# Design review of a minibinder for a GspF domain protein

A phenylalanine on one of the target's helices sits at the heart of this site, with nonpolar side chains beside it and acidic residues and lysines toward the edges. The target is a type II secretion system protein GspF domain-containing protein from Chloroflexota, possibly a single domain of it, and the binder is a helical minibinder of 66 residues. All structures here are predicted, and each reported effect rests on a computed assessment of the interface, not on a measurement.

Target sequence: MNEQTHAQLVANQIPEFLHLMEVSLRSGYNVSQCLEIAVKDMSGPMTTEVQLVLAEAKAGVPLLQAFDNWLSRCPSLDLDLTVATIHEQMEAGGNLANKFQFVAQVLPKLKRVG

Starting binder: MDEEEKKALKKILRLADFLEDDPAEALEKLNEIEKEYNDEMVTELIKVVKQILFDILDELEKLENE

This is the structural model for those sequences.
Amino acid sequence: MNEQTHAQLVANQIPEFLHLMEVSLRSGYNVSQCLEIAVKDMSGPMTTEVQLVLAEAKAGVPLLQAFDNWLSRCPSLDLDLTVATIHEQMEAGGNLANKFQFVAQVLPKLKRVG
Amino acid sequence: MDEEEKKALKKILRLADFLEDDPAEALEKLNEIEKEYNDEMVTELIKVVKQILFDILDELEKLENE
């Protein structure tokens, strides 16, 4: 009876994705490189979605817009918080790895069933 | 998330830099945000962030006692 949507399956992978992004950023990679690492190191629907983001970025779509497009494809609270974090980083600066680490800690506690 | 919830999230995200440096100040700011926003999702986020802060403080207390 528990059929999960594609969006929910992607949402379930967001904490792992954020942790990997955090580690990759702290190692000195830029965001696009961190996304490439996530595609390589993760599996399942996350890799499909991240590949689409990378393809848009390579085609000249601003990275922020590519993340907004991802949220449109896969609406979920987990991805909504992720994309909002990127918006805040672009507006106010700061340490993106710290923000991703923080959100990755928050998300599992918000999802009581997943 | 609506625009008010996004505003609250931005304030909470700025606290990420304070969590390890000054947990007490972070808690005060979280209480201020909660009062400013009458929103169920914001309240839930703040509950979770407070839980993270209390876990940090509890871990520090354990290190002090060992």

In the starting model, which is the first lead, the binder's Ile12, Leu13, Ala16 and Leu19 on helix 1 and Val49 on helix 3 gather around that phenylalanine, Phe102. Helix 1 also forms salt bridges with the target's Glu88 and Glu91, while helix 3 runs along its Val106, Lys109 and Leu110.

1. Isoleucine in place of Leu19, glycine in place of Leu45 and glutamate in place of Gln51 give a candidate predicted to bind far more weakly. In the current lead, Leu19 rests on the target's Phe102, Leu45 meets Leu110, and Gln51 grazes Lys109. The candidate cannot be placed reliably on the target. Glycine may remove packing and loosen helix 3, but its share of the loss is unknown, and none of the substitutions is kept.

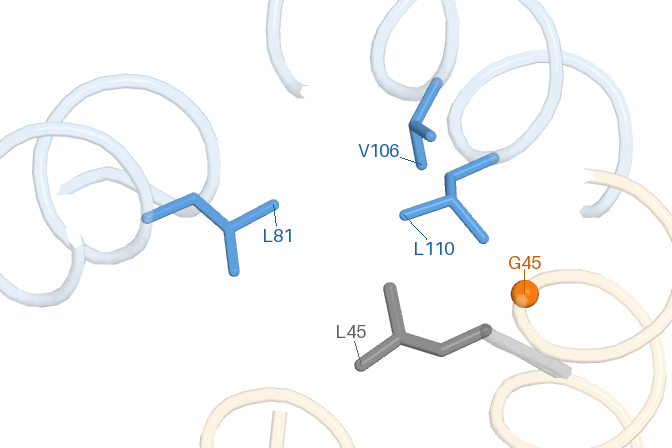
Glycine in place of Leu45, with the old side chain in gray, the new residue in orange and the target's Leu81, Val106 and Leu110 in blue. Only one of the repeated predictions is pictured each time, with dashes for its possible hydrogen bonds; the text goes by what most predictions agree on, which may be fewer bonds.

2. Tyrosine in place of Leu9, on helix 1, is expected to enhance affinity greatly. Leucine contacts only the target's Leu81, whereas tyrosine also covers Ala84 and hydrogen bonds to Thr85. The binder's Leu13 gains contact with the target's Lys99 as well. The ring probably fills space that leucine leaves open, and this candidate becomes the current lead.

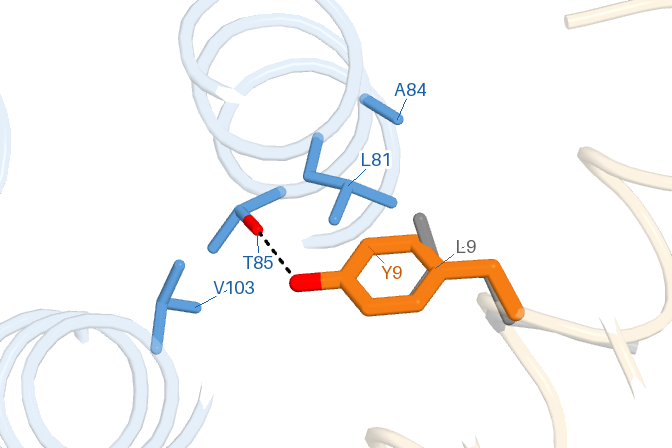
Tyrosine in place of Leu9, with the target's Leu81, Ala84, Thr85 and Val103.

3. Lysine in place of Arg14, on helix 1, is predicted to be neutral. Both side chains are positive and only brush the target's Glu88, so little changes at the interface. Arginine stays.

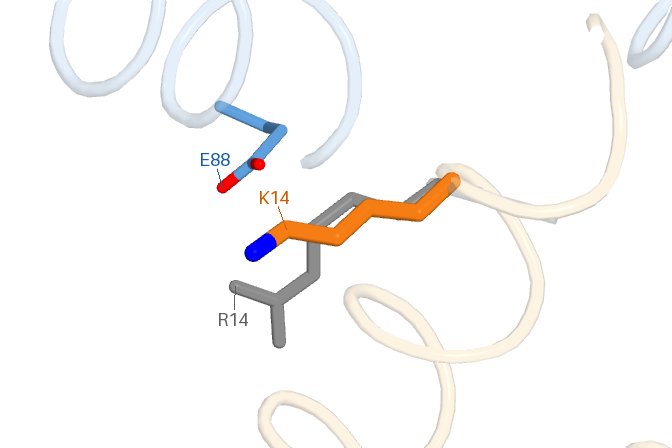
Lysine in place of Arg14, beside the target's Glu88.

4. With isoleucine in place of Tyr9, tryptophan in place of Lys10 and glutamine in place of Arg14, the predicted effect is negative. Ile9 retains the target's Leu81 but gives up Ala84 and Thr85. Trp10 lies against the target's His87, Glu88 and Glu91 without lysine's salt bridge to Glu91, and Gln14 makes only glancing contact. Losing the ring at position 9 or the positive charges facing this acidic patch could each be responsible. The current lead stands.

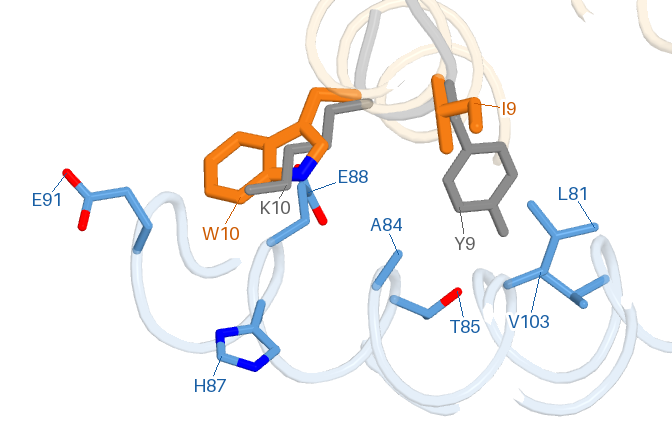
Tryptophan in place of Lys10 and isoleucine in place of Tyr9, with target residues including Leu81, Thr85, His87, Glu88 and Glu91.

5. Phenylalanine in place of Tyr9 leaves predicted affinity about the same. The ring still sits on the target's Leu81 and Ala84, although the hydrogen bond to Thr85 disappears, as does the contact of the binder's Leu13 with Lys99. This suggests that tyrosine's advantage over leucine comes mainly from its ring. Tyrosine remains in the current lead.

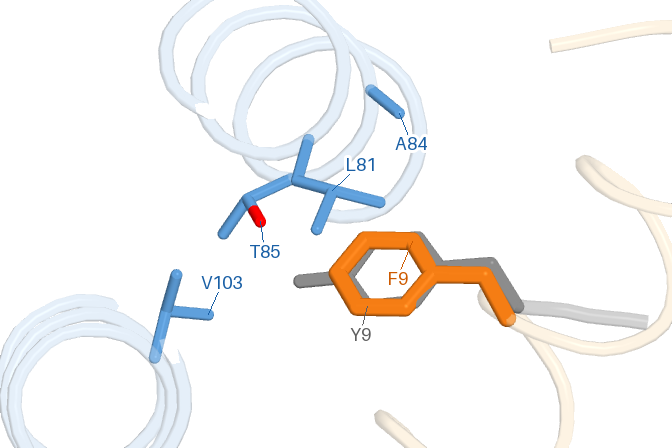
Phenylalanine in place of Tyr9, with the target's Leu81, Ala84, Thr85 and Val103.

6. Glutamate in place of Gln51, on helix 3, is predicted to be neutral and is not adopted. Glutamine just reaches the target's Lys109, and glutamate makes no lasting contact despite its complementary charge. By inference, the loss in candidate 1 more likely arises at position 19 or 45.

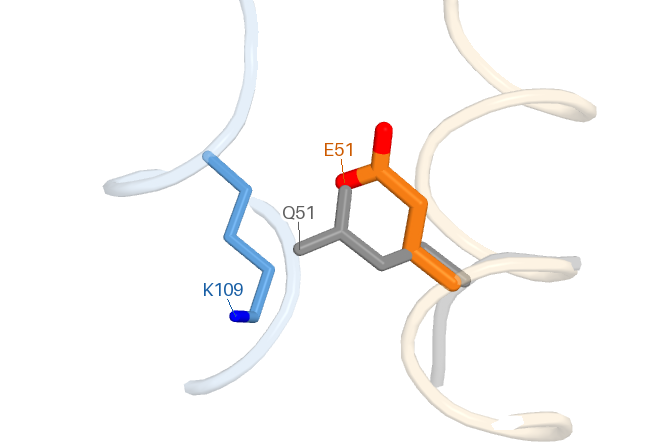
Glutamate in place of Gln51, near the target's Lys109.

7. Combining phenylalanine in place of Tyr9, glutamate in place of Gln51 and isoleucine in place of Leu60 is expected to make little difference to affinity. Phe9 again covers the target's Leu81 and Ala84, while Glu51 and either residue at position 60 on helix 3 have no stable partner on the target. The binder's Lys47 comes close to the target's similarly charged Lys111 without an evident net cost. The current lead is unchanged.

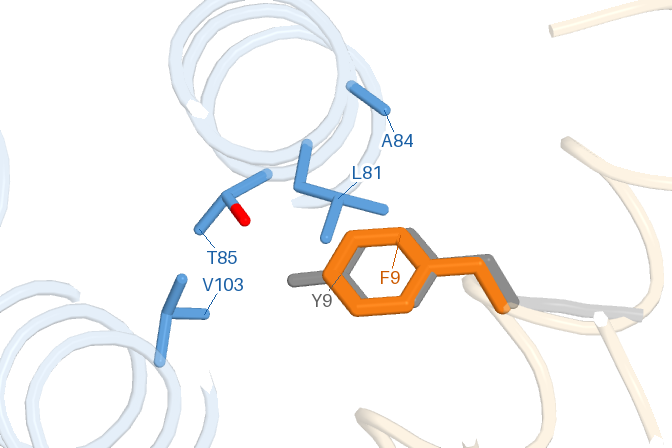
Phenylalanine in place of Tyr9 in this candidate, with the target's Leu81, Ala84, Thr85 and Val103.

8. Tyrosine in place of Ala16, on helix 1, is predicted neither to stabilize nor to destabilize the complex appreciably. It keeps alanine's contact with the target's Phe102 and extends to Asn98. There seems to be room for a ring here but little reward for it, so alanine stays.

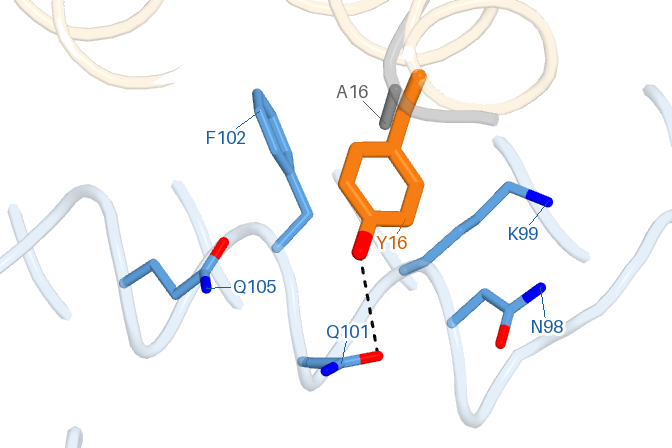
Tyrosine in place of Ala16, with target residues including Asn98 and Phe102.

9. Histidine in place of Tyr9, with phenylalanine in place of both Leu13 and Val48, is predicted to be strongly deleterious. In the current lead, Leu13 nestles among the target's Thr85, Glu88, Lys99 and Phe102, and Val48 meets Val106, Lys109 and Leu110. Larger rings might crowd these sites, and the smaller, more polar histidine may replace tyrosine poorly against Leu81 and Ala84. No dependable binding arrangement emerges to test either idea, and the candidate is dropped.

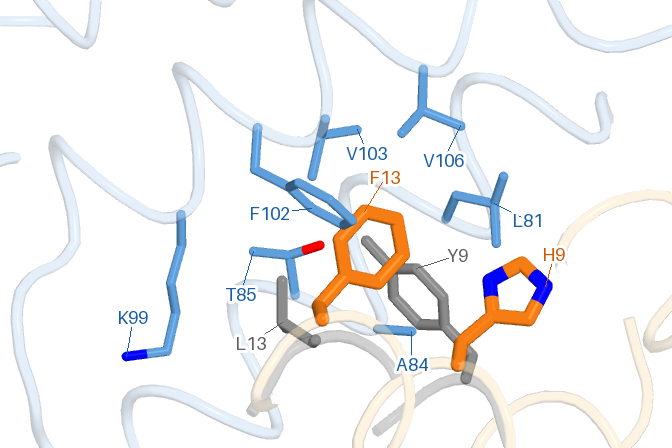
Phenylalanine in place of Leu13 and histidine in place of Tyr9, overlaid on the earlier design's pose, with target residues including Leu81, Thr85 and Phe102.

10. With alanine in place of Val48, on helix 3, the binder is predicted to bind more tightly. Alanine keeps only the target's Lys109, giving up Val106 and Leu110, and the binder's Glu44 also leaves Leu110. Meanwhile, the binder's Met41 and Gln51 settle against the target's Leu77 and Lys109, respectively. A smaller side chain may let helix 3 seat more comfortably. This becomes the current lead, carrying Tyr9 and Ala48.

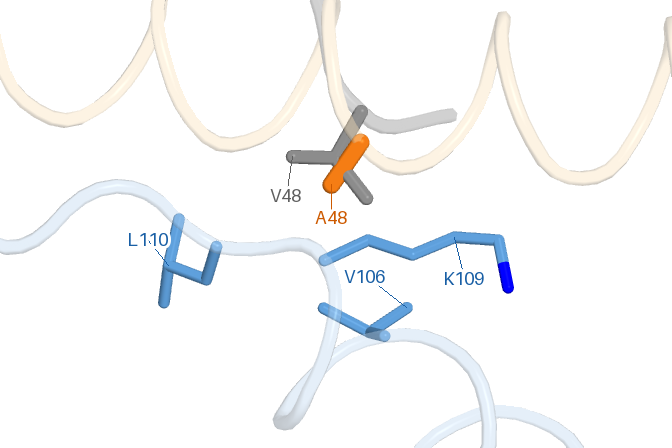
Alanine in place of Val48, with the target's Val106, Lys109 and Leu110.

11. For asparagine in place of Asp17, on helix 1, the predicted effect is negligible. The hydrogen bond to the target's Asn98 is lost, along with contact between the binder's Glu44 and the target's Val113. Neither appears to contribute much, and aspartate is retained.

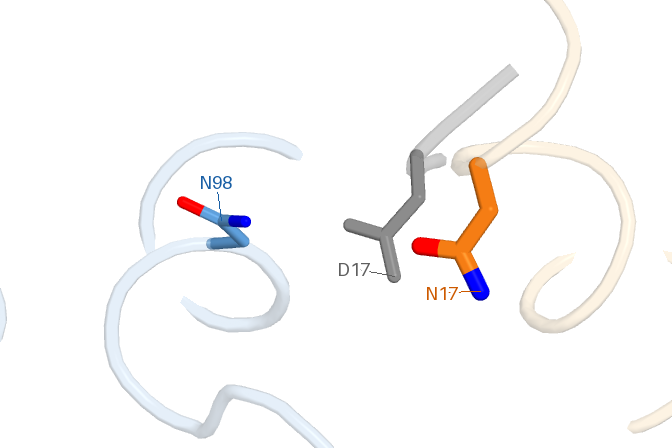
Asparagine in place of Asp17, near the target's Asn98.

12. Alanine in place of Ile52, on helix 3, is expected to reduce affinity. Isoleucine spans the target's Gln105, Val106 and Lys109, but alanine falls short of Val106. New contacts from the binder's Ala48 to Leu110 and Val49 to Val106 apparently do not make up for the lost nonpolar bulk. Isoleucine stays.

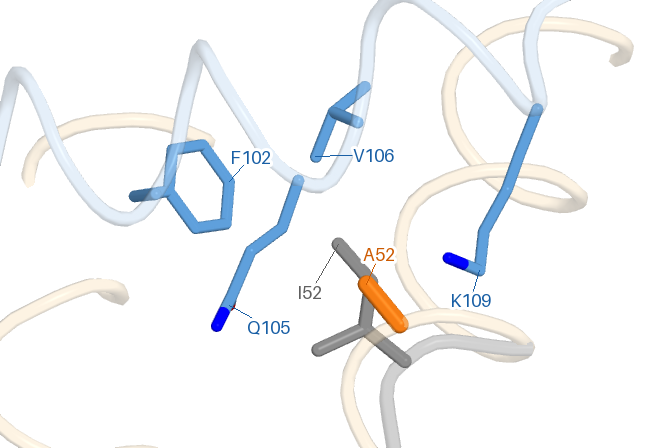
Alanine in place of Ile52, with the target's Phe102, Gln105, Val106 and Lys109.

13. Isoleucine in place of Lys6, tyrosine in place of Glu44 and proline in place of Asp55 are together predicted to destabilize the complex. Position 6 on helix 1 only skims the target in either form. On helix 3, Glu44's packing against the target's Lys111 and Val113 gives way to faint contacts, and Asp55's salt bridge to Lys109 vanishes. Proline may also distort the helix. These causes cannot be separated, and none of the substitutions is carried forward.

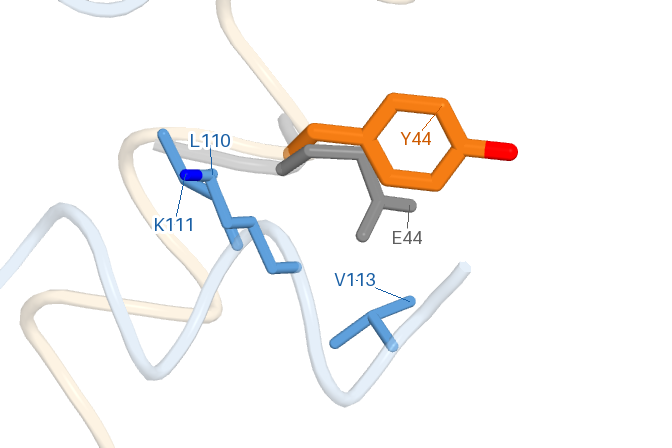
Tyrosine in place of Glu44, with the target's Leu110, Lys111 and Val113.

14. Phenylalanine in place of Leu45, on helix 3, is predicted to be deleterious. Leucine touches the target's Leu81 and Leu110, and the ring adds Phe102 and Val106, while the binder's Tyr9 gains a hydrogen bond to the Leu81 backbone. The contacts alone do not explain the loss, though crowding is plausible. Leucine is kept.

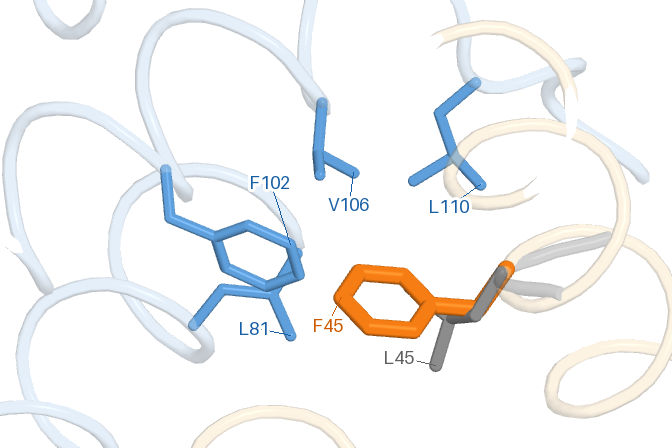
Phenylalanine in place of Leu45, with the target's Leu81, Phe102, Val106 and Leu110.

15. Arginine in place of Leu13, alanine in place of Glu44 and methionine in place of Ile52 are expected to reduce affinity sharply. The model finds no trustworthy placement, so the new contacts are unknown. Arginine would put a charge where leucine lies against the target's Phe102, but the other substitutions could also disturb packing at its Val106, Lys111 and Val113. The current lead stands.

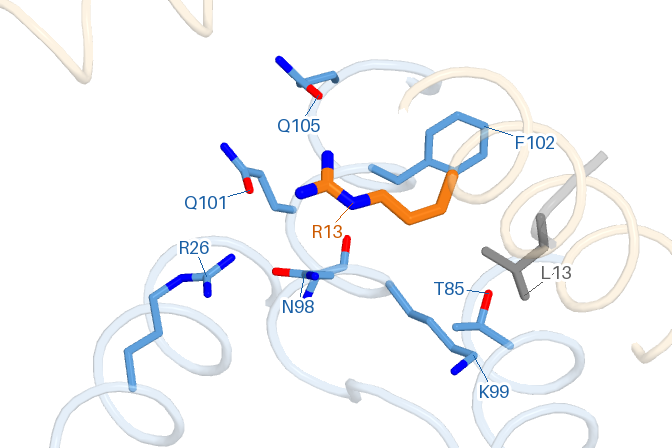
Arginine in place of Leu13, overlaid on the earlier design's pose, with target residues including Arg26, Thr85, Lys99 and Phe102.

16. For tryptophan in place of Tyr9, aspartate in place of Glu40 and serine in place of Gln51, the predicted effect is positive. Trp9 leaves the target's Ala84 but stretches from Leu81 to Phe102, Val103 and Val106, with hydrogen bonds to Thr85 and the Leu81 backbone. On helix 3, Ser51 adds a hydrogen bond to the target's Lys109, and Asp40 loses touch with Val113. The broad indole bridging nonpolar surfaces is a plausible cause, although it is not tested alone against tyrosine. All three substitutions enter the current lead.

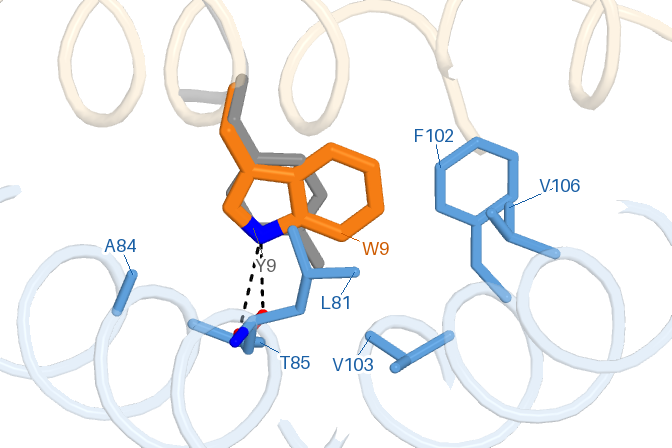
Tryptophan in place of Tyr9, with target residues including Leu81, Thr85, Phe102, Val103 and Val106.

17. With alanine in place of Ile52 in this new background, the candidate is predicted to bind more weakly. Alanine touches the target's Gln105 and Val106 but loses Lys109, which also loses its hydrogen bond with the binder's Ser51. Added contacts from the binder's Val49 and Ile56 do not appear to compensate. As in candidate 12, alanine seems too short to cover the whole patch, and isoleucine remains.

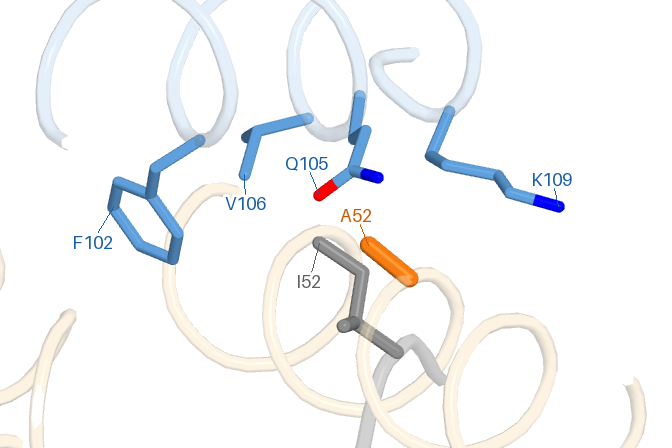
Alanine in place of Ile52 in this candidate, with the target's Phe102, Gln105, Val106 and Lys109.

18. Methionine in place of Trp9 is predicted to destabilize the complex severely. Of tryptophan's interactions, only packing against the target's Leu81 survives. The binder's Met41 and Ala48 also part from the target's Leu77 and Leu110. A flexible nonpolar chain apparently cannot stand in for a broad ring, so tryptophan stays.

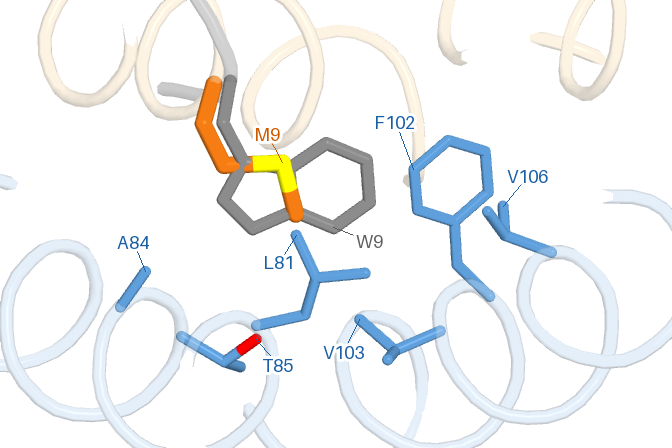
Methionine in place of Trp9, with target residues including Leu81, Thr85, Phe102 and Val106.

19. Leucine in place of Ser51 is predicted to be neutral. It still leans on the target's Lys109 but cannot form serine's hydrogen bond, which suggests that the bond is dispensable or offset by packing. Serine is retained.

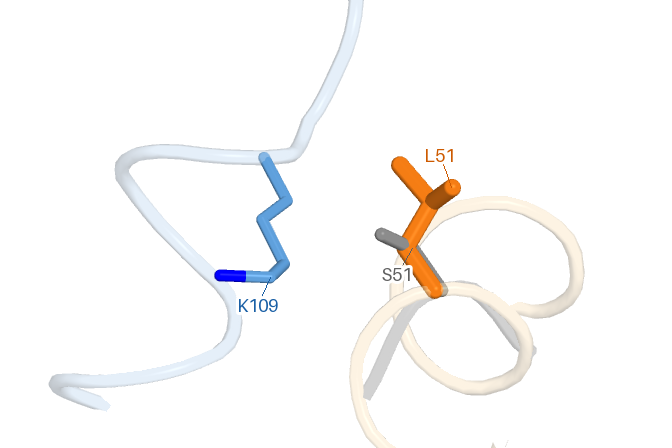
Leucine in place of Ser51, beside the target's Lys109.

The best design overall is candidate 16, with tryptophan in place of the original Leu9, aspartate in place of Glu40, alanine in place of Val48 and serine in place of Gln51. Its interface is modelled with confidence, and it is predicted to bind far more tightly than the starting binder.

Final binder: MDEEEKKAWKKILRLADFLEDDPAEALEKLNEIEKEYNDDMVTELIKAVKSILFDILDELEKLENE

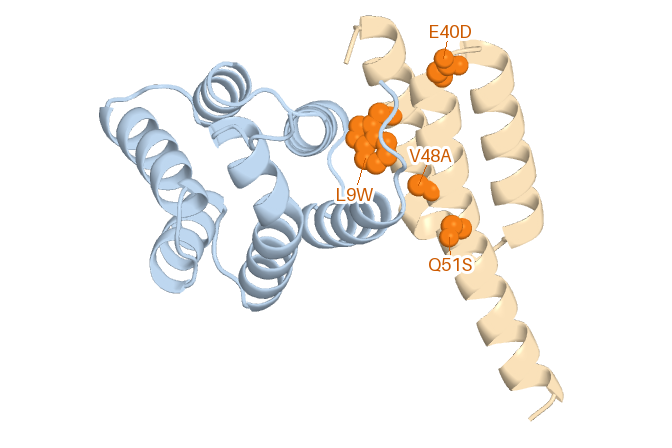
The whole final complex, with the target in pale blue, the binder in pale orange and the side chains that differ from the start as orange spheres.

Above all, the predictions favor a large aromatic side chain at binder position 9, facing the target's Leu81 and Thr85. Tyrosine and phenylalanine fare alike, and tryptophan in the best design also reaches Phe102, Val103 and Val106. Leucine and methionine at this position are predicted to give much weaker binding.

On helix 3, the favored side chains are nonpolar and sized to their place: alanine over valine at 48, isoleucine over alanine at 52, and leucine over phenylalanine at 45. The best design also keeps Leu13 and its nonpolar neighbors around the target's Phe102, and salt bridges from Lys10, Arg14 and Asp55 to the target's Glu91, Glu88 and Lys109, though their separate worth is untested. Binder positions 14, 16, 17 and 51 tolerate the single substitutions tried, with no predicted gain. Glycine or proline in helix 3, and a charge or a ring at position 13, are best avoided, with the caveat that each appears only alongside other substitutions.